The target is an SHS2 domain-containing protein from Actinomadura viridis.

Target sequence: MPHTADLRIEAWAPTLEGCVVETVRAMVAAFADLSGAAPAGTRVIDSAAGDAEGHVLNVLEEVIYLMDTAGELPRDVVVRRTPGGLRAECAMAGVADAVLIGAVPKAVSYHELSMTGRDDGWHGSVTLDV

Starting minibinder: DEIIKIEPEIELRPKGDGEVYELVLAVRPIRADGSYSIIIEVYPNVTLEEAEEAIKEFERKVERFKKRLEKR

None of these binders was made or assayed, so every structure and binding effect here is a prediction.

The first candidate changed the binder's arginine 31 to phenylalanine and glutamate 41 to asparagine. Arg31, on the second strand, formed a salt bridge with the target's Glu22 and lay against its like-charged Arg25. Glu41, on the third strand, grazed the target's Asp6, Leu7 and Ala30. The pair was predicted to be strongly deleterious, and no reliable complex emerged. Phenylalanine cannot form a salt bridge, which may have mattered. The starting design remained the template, the best design so far.

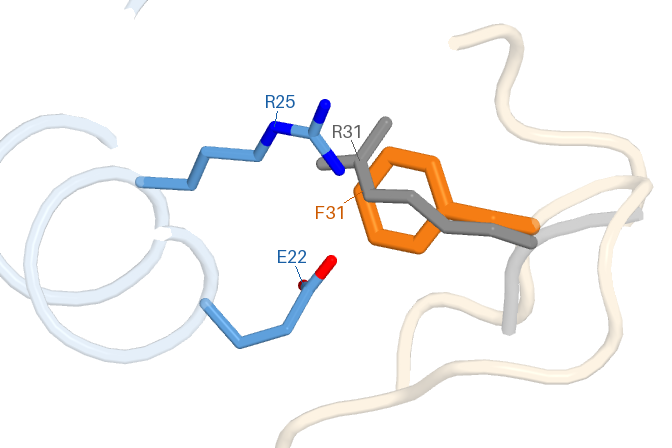
Arginine 31 to phenylalanine beside target Glu22 and Arg25, with the old side chain gray, the new one orange and the target's residues blue. These views use one predicted model apiece and draw its polar contacts as dashes; the description keeps to bonds found in a majority of the models.

Next came serine 37 to isoleucine and valine 42 to threonine, both on the third strand. Ser37 touched the target's Ala11, while Val42 made a backbone hydrogen bond with its Asp6. The prediction was deleterious. With the binder's placement uncertain, contacts offered no explanation.

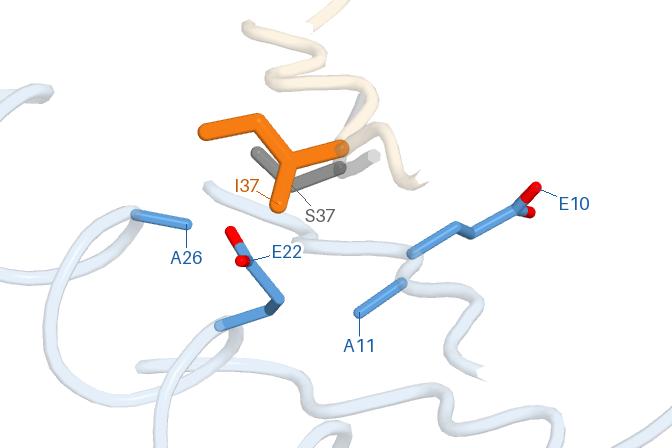
Serine 37 to isoleucine, near target Glu10, Ala11, Glu22 and Ala26.

The third candidate combined glutamate 41 to alanine, at the fringe of the interface, with glutamate 57 to isoleucine, at a helix position without lasting target contact. These substitutions were predicted to be deleterious, leaving no dependable binding mode. Removing two charges may have affected the binder itself.

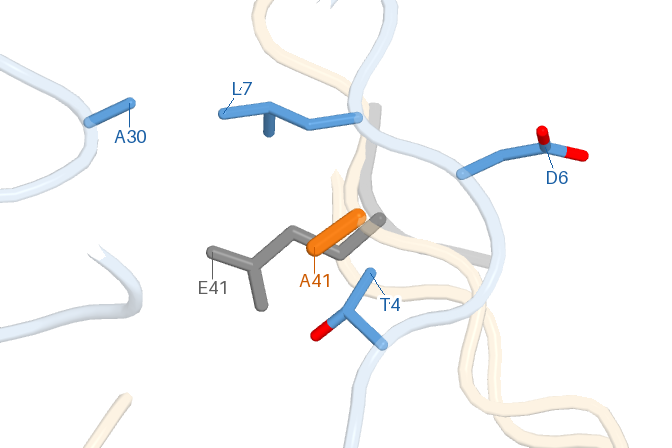
Glutamate 41 to alanine, near target Thr4, Asp6, Leu7 and Ala30.

Serine 37 to proline was then paired with lysine 61 to methionine. Ser37 sat against the target's Ala11, and Lys61 reached from the binder's helix to hydrogen-bond with the backbone of target Ala30 and touch Ile101. A strongly deleterious effect was predicted, without a trustworthy complex. Proline tends to disrupt strands, and methionine cannot donate lysine's hydrogen bond, so either could have been responsible.

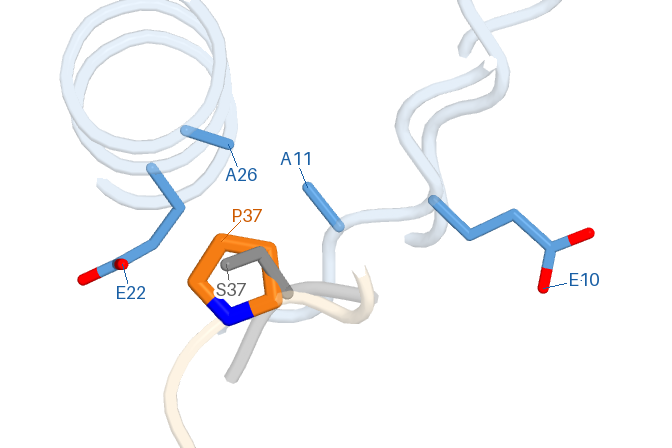
Serine 37 to proline, near target Glu10, Ala11, Glu22 and Ala26.

Candidate five carried tyrosine 36 to phenylalanine and glutamate 41 to lysine. Tyr36 rested on the target's Trp12 and shared a backbone hydrogen bond with it, whereas Glu41 made only glancing contact. This was predicted to be deleterious, and the binder could not be placed reliably. All three candidates lacking Glu41 had fared poorly, though each carried a second substitution.

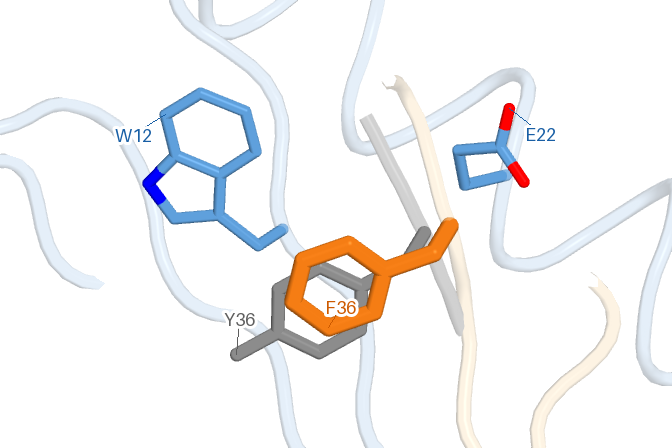
Tyrosine 36 to phenylalanine, beside target Trp12 and Glu22.

The sixth candidate changed serine 35 to asparagine and tyrosine 36 to glutamine. Ser35 touched the target's Trp12 and Ala13 and hydrogen-bonded to its Glu22, while Tyr36 paired with Trp12. The combination was predicted to be beneficial and became the template.

Asn35 lay against Glu22, and Gln36 kept both interactions with Trp12. The binder's Ser37 now hydrogen-bonded to Glu22, and its Asp33 formed a salt bridge with target Arg25. These polar links to the target's helix apparently outweighed the loss of Ile38's contact with target Glu10 and Lys61's bond to target Ala30.

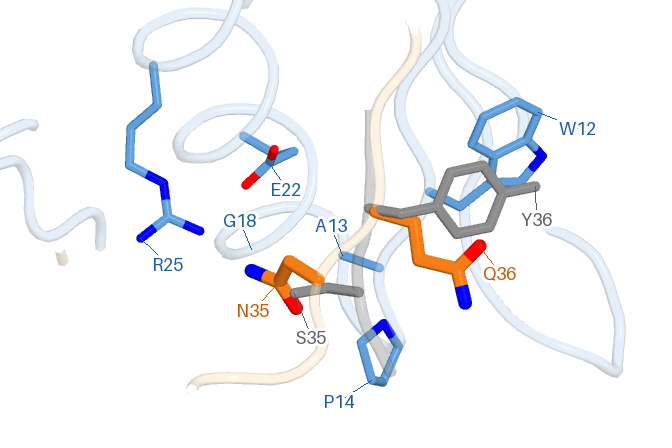
Serine 35 to asparagine and tyrosine 36 to glutamine, near target Trp12, Ala13, Glu22 and Arg25.

On that template came aspartate 33 to tryptophan and glutamine 36 to tyrosine. The binder's Asp33, in a loop, held the salt bridge to target Arg25, and Gln36 paired with target Trp12. The predicted effect was deleterious. Tyr36 preserved the pairing, but Trp33 found no stable partner and Ser37 let go of target Glu22. New contacts from the binder's Ile38 and Tyr43 seemingly did not make up for the lost polar links.

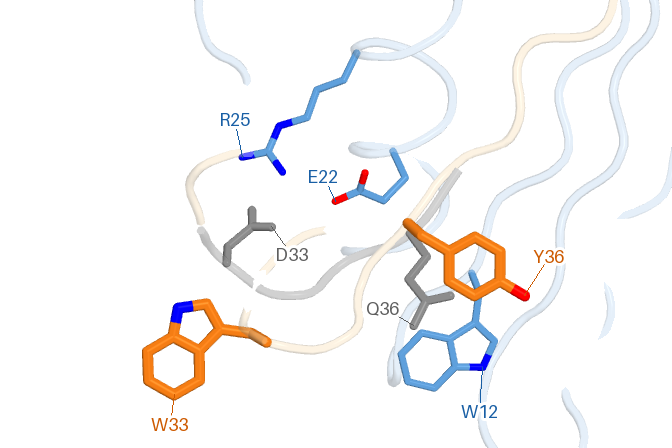
Glutamine 36 to tyrosine and aspartate 33 to tryptophan, near target Trp12, Glu22 and Arg25.

Candidate eight brought isoleucine 38 to valine and glutamate 53 to glutamine. Ile38 had a backbone bond to the target's Glu10 and touched its Trp12, while Glu53, in the helix, had no regular partner. The pair was predicted to be neutral and was not kept. Valine retained both interactions, perhaps because it shares isoleucine's strand-favoring branch at the beta carbon.

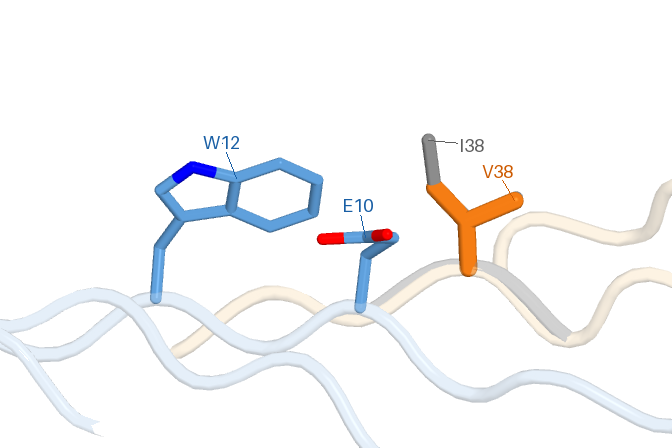
Isoleucine 38 to valine, beside target Glu10 and Trp12.

Valine 42 to leucine followed, with arginine 72 to leucine. Val42 bonded to the backbone of target Asp6, and the terminal Arg72 made no persistent contact. Again the prediction was neutral, and the template stayed. Leu42 kept the backbone bond, so the extra carbon apparently cost little and added little.

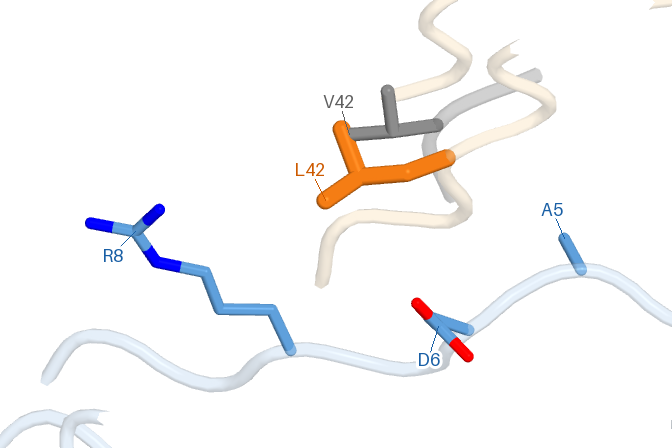
Valine 42 to leucine, near target Ala5, Asp6 and Arg8.

The tenth candidate joined glutamine 36 to tyrosine with serine 37 to tyrosine. Gln36 paired with the target's Trp12, while Ser37 touched its Ala11 and hydrogen-bonded to its Glu22. Together they were predicted to be beneficial, giving a new template.

Tyr36 maintained the pairing, and Tyr37 spread across the target's Ala11, Arg25, Ala26 and Ala29. Small alanines leave room for a ring, which plausibly filled the space between the target's strand and helix. The binder's Ile38 and Ile40 picked up contact with target Glu10, and Lys61 regained its bond to target Ala30, although the salt bridge from binder Asp33 disappeared.

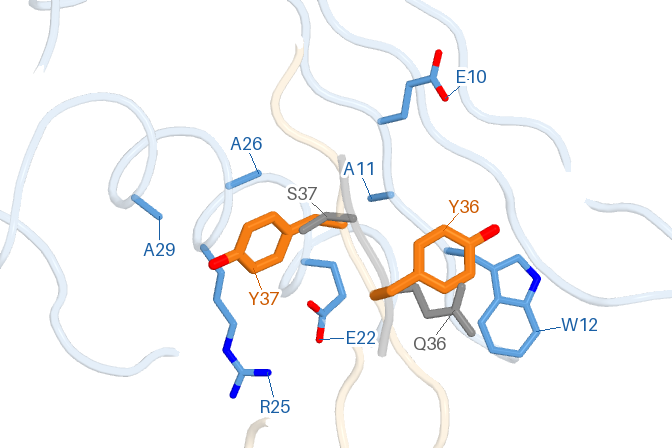
Serine 37 to tyrosine and glutamine 36 to tyrosine, near target Ala11, Trp12, Arg25, Ala26 and Ala29.

Then came tyrosine 37 to leucine and lysine 61 to arginine. Tyr37 covered that alanine-rich patch, and Lys61 met the target's Ala30 and Ile101. The substitutions were predicted to be strongly deleterious, and no credible complex formed. Leucine lacks the ring's reach, and arginine, though still positive, may have fitted poorly where lysine sat.

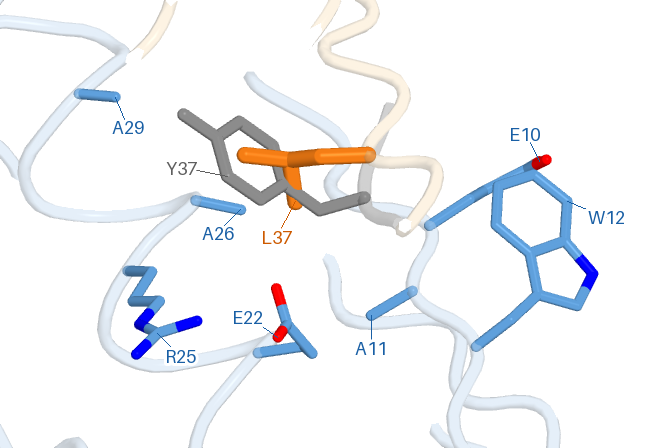
Tyrosine 37 to leucine, near target Ala11, Arg25, Ala26 and Ala29.

Candidate twelve changed tyrosine 36 to methionine and lysine 61 to methionine, replacing the partners of target Trp12 and of target Ala30 and Ile101, respectively. The predicted result was severely deleterious. Met36 only brushed the target and lost its backbone bond, while Met61 touched Ile101 without bonding to Ala30. The binder's Arg64 also lost its salt bridge to target Asp33, suggesting that both strand and helix had loosened.

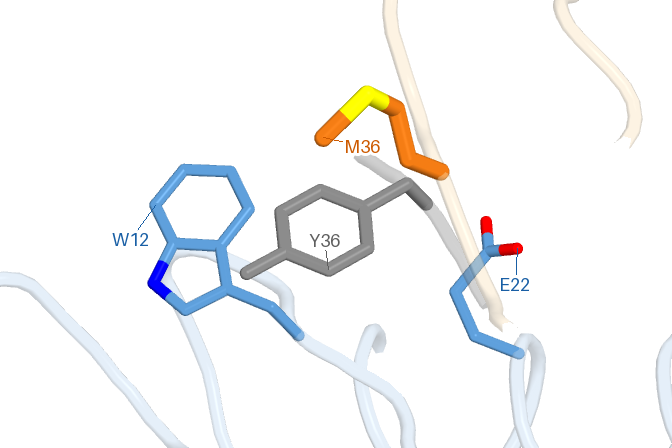
Tyrosine 36 to methionine, beside target Trp12 and Glu22.

The next candidate made arginine 28 to lysine, on the second strand, and aspartate 33 to asparagine, in the binder's loop. Neither residue consistently touched the target in this template. The pair was predicted to be beneficial and was carried forward as the template. The new residues made no lasting contact either, so the interface did not explain the gain.

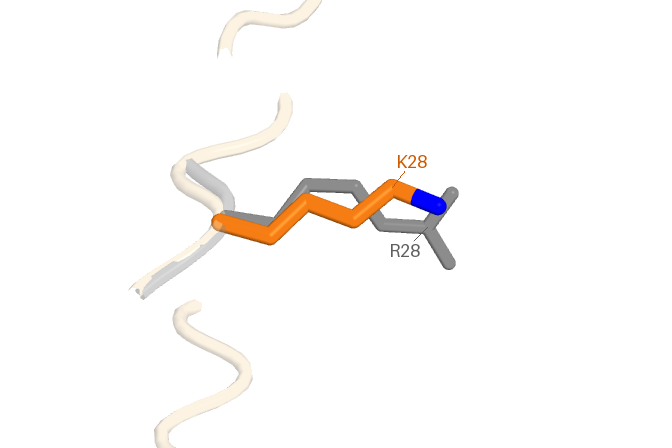
Arginine 28 to lysine, with no target residue close enough to be drawn.

Glycine 34 to tyrosine was then combined with isoleucine 38 to leucine. Gly34 skimmed the target's Trp12, and Ile38 lay against its Glu10 with a backbone bond. A strongly deleterious effect was predicted. Yet Tyr34 still skimmed Trp12, and Leu38 kept its contacts and added Trp12. The cause may have lain within the binder, through loss of glycine's flexibility or isoleucine's strand preference.

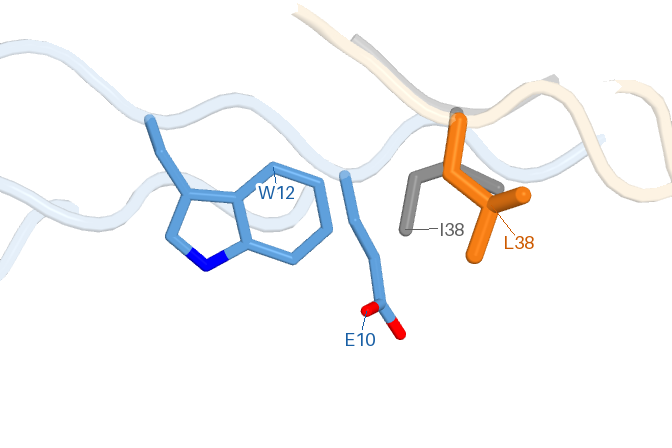
Isoleucine 38 to leucine, beside target Glu10 and Trp12.

Candidate fifteen carried arginine 31 to tryptophan and valine 42 to tyrosine. Arg31 bridged to target Glu22, and Val42 paired with target Asp6. These were predicted to be highly deleterious, with no well-defined complex. Losing the positive charge was one plausible cause, and crowding by two large rings another.

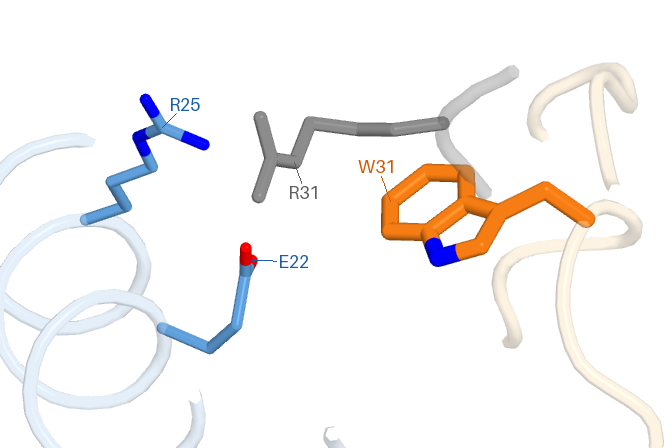
Arginine 31 to tryptophan near target Glu22 and Arg25, with the candidate overlaid on the template's pose.

Tyrosine 37 to isoleucine came with asparagine 45 to glycine. Tyr37 spanned the target's strand and helix, while Asn45 sat in a loop without a regular partner. The prediction was strongly deleterious. Ile37 touched target Ala11, Glu22 and Ala26 but missed Arg25 and Ala29, and the binder's Ile39 lost Ala26. Reduced coverage of the helix probably contributed, though glycine may also have loosened the loop.

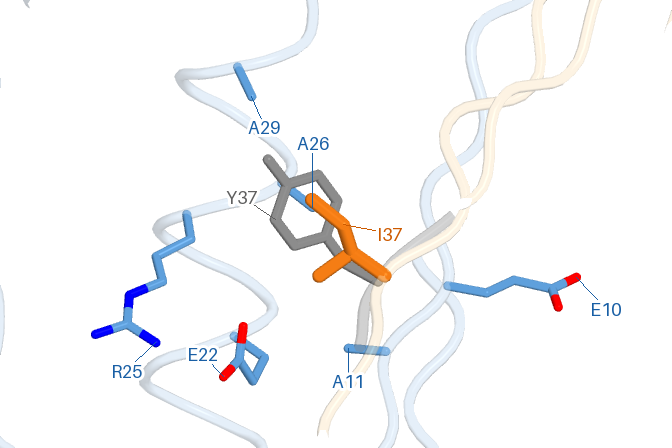
Tyrosine 37 to isoleucine, near target Ala11, Glu22, Arg25, Ala26 and Ala29.

Candidate seventeen paired isoleucine 38 to leucine with lysine 61 to valine. Ile38 engaged the target's Glu10, and Lys61 its Ala30 and Ile101. This too was predicted to be strongly deleterious. Leu38 held its contacts, but Val61, presumably too short, lost hold of the target, and Ile39 again left target Ala26. Because leucine 38 had appeared in another poor candidate, it remained suspect as well.

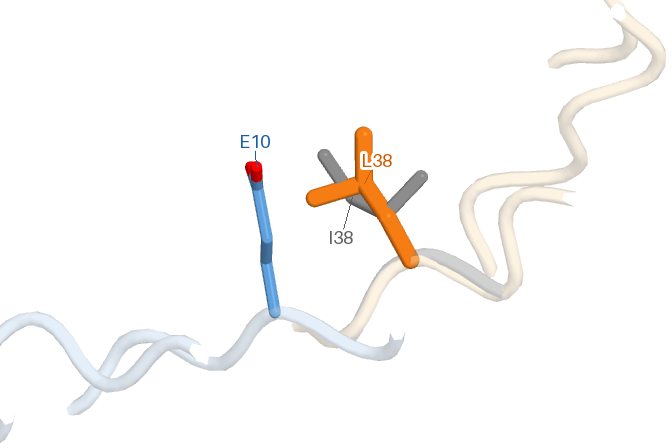
Isoleucine 38 to leucine, beside target Glu10.

Arginine 31 to histidine and tyrosine 37 to isoleucine then replaced the salt bridge partner of target Glu22 and the ring over the alanine patch. Their predicted effect was severely deleterious. The binder adopted a different pose, with His31 disengaged and Ile37 bonding to the backbone of target Glu10. The two original side chains may have helped hold the strands in register.

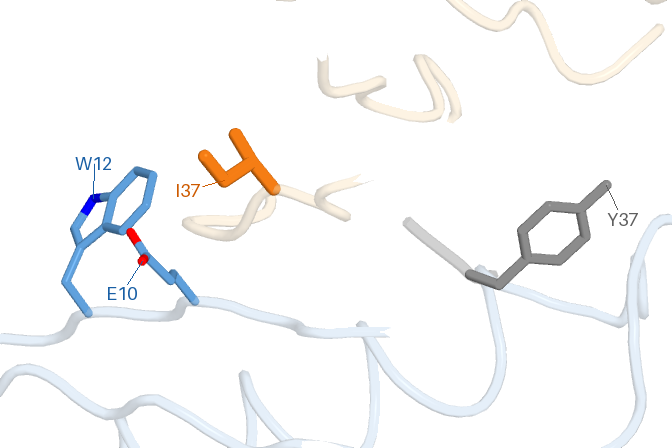
Tyrosine 37 to isoleucine near target Glu10 and Trp12, with the template overlaid on the candidate's pose.

Candidate nineteen changed valine 42 to glutamate and proline 44 to glutamate. Val42 bonded to the backbone of target Asp6, which Pro44 lightly touched from the following loop. The pair was predicted to be strongly deleterious, and the complex was left uncertain. Two negative charges beside an aspartate would be expected to repel it.

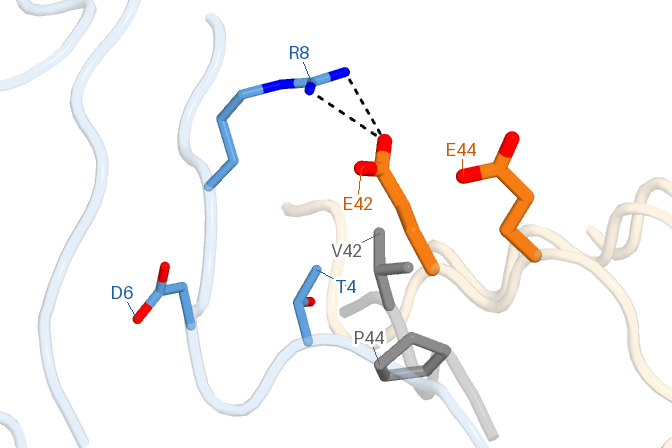
Valine 42 to glutamate and proline 44 to glutamate, near target Thr4, Asp6 and Arg8.

The best design overall was candidate thirteen, predicted to be far better than the start and with a confidently modelled interface. It kept arginine 28 to lysine, aspartate 33 to asparagine, serine 35 to asparagine and serine 37 to tyrosine, with position 36 back at tyrosine.

Final minibinder: DEIIKIEPEIELRPKGDGEVYELVLAVKPIRANGNYYIIIEVYPNVTLEEAEEAIKEFERKVERFKKRLEKR

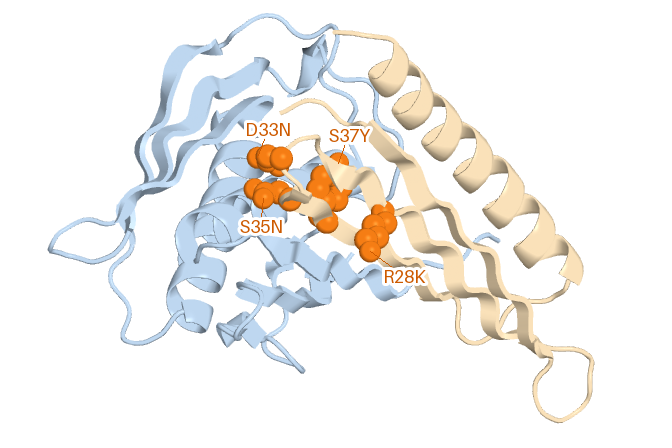
The final complex, with the target pale blue, the binder pale orange and the side chains that differ from the start as orange spheres.

Since substitutions always came in pairs, the lessons for single positions were inferences. The predictions favored a binder strand running alongside the target's, with backbone bonds from positions 36, 38, 40 and 42 to target Trp12, Glu10, Arg8 and Asp6. Tyrosine or glutamine served at 36, isoleucine or valine at 38, isoleucine at 40, and valine or leucine at 42.

Against the target's helix, they favored tyrosine at 37 and hydrophobic Ile39 and Phe65 over the alanines, with Arg31 and polar Asn35 meeting target Glu22, and Asp1 meeting target Arg25. From the binder's helix, they favored Lys61 at the backbone of target Ala30 and Arg64 opposite target Asp33, both also lying against target Ile101. They disfavored candidates that replaced Arg31, Glu41 or Lys61, put aliphatic residues or proline at 37 or leucine at 38, or brought negative charge near the target's Asp6.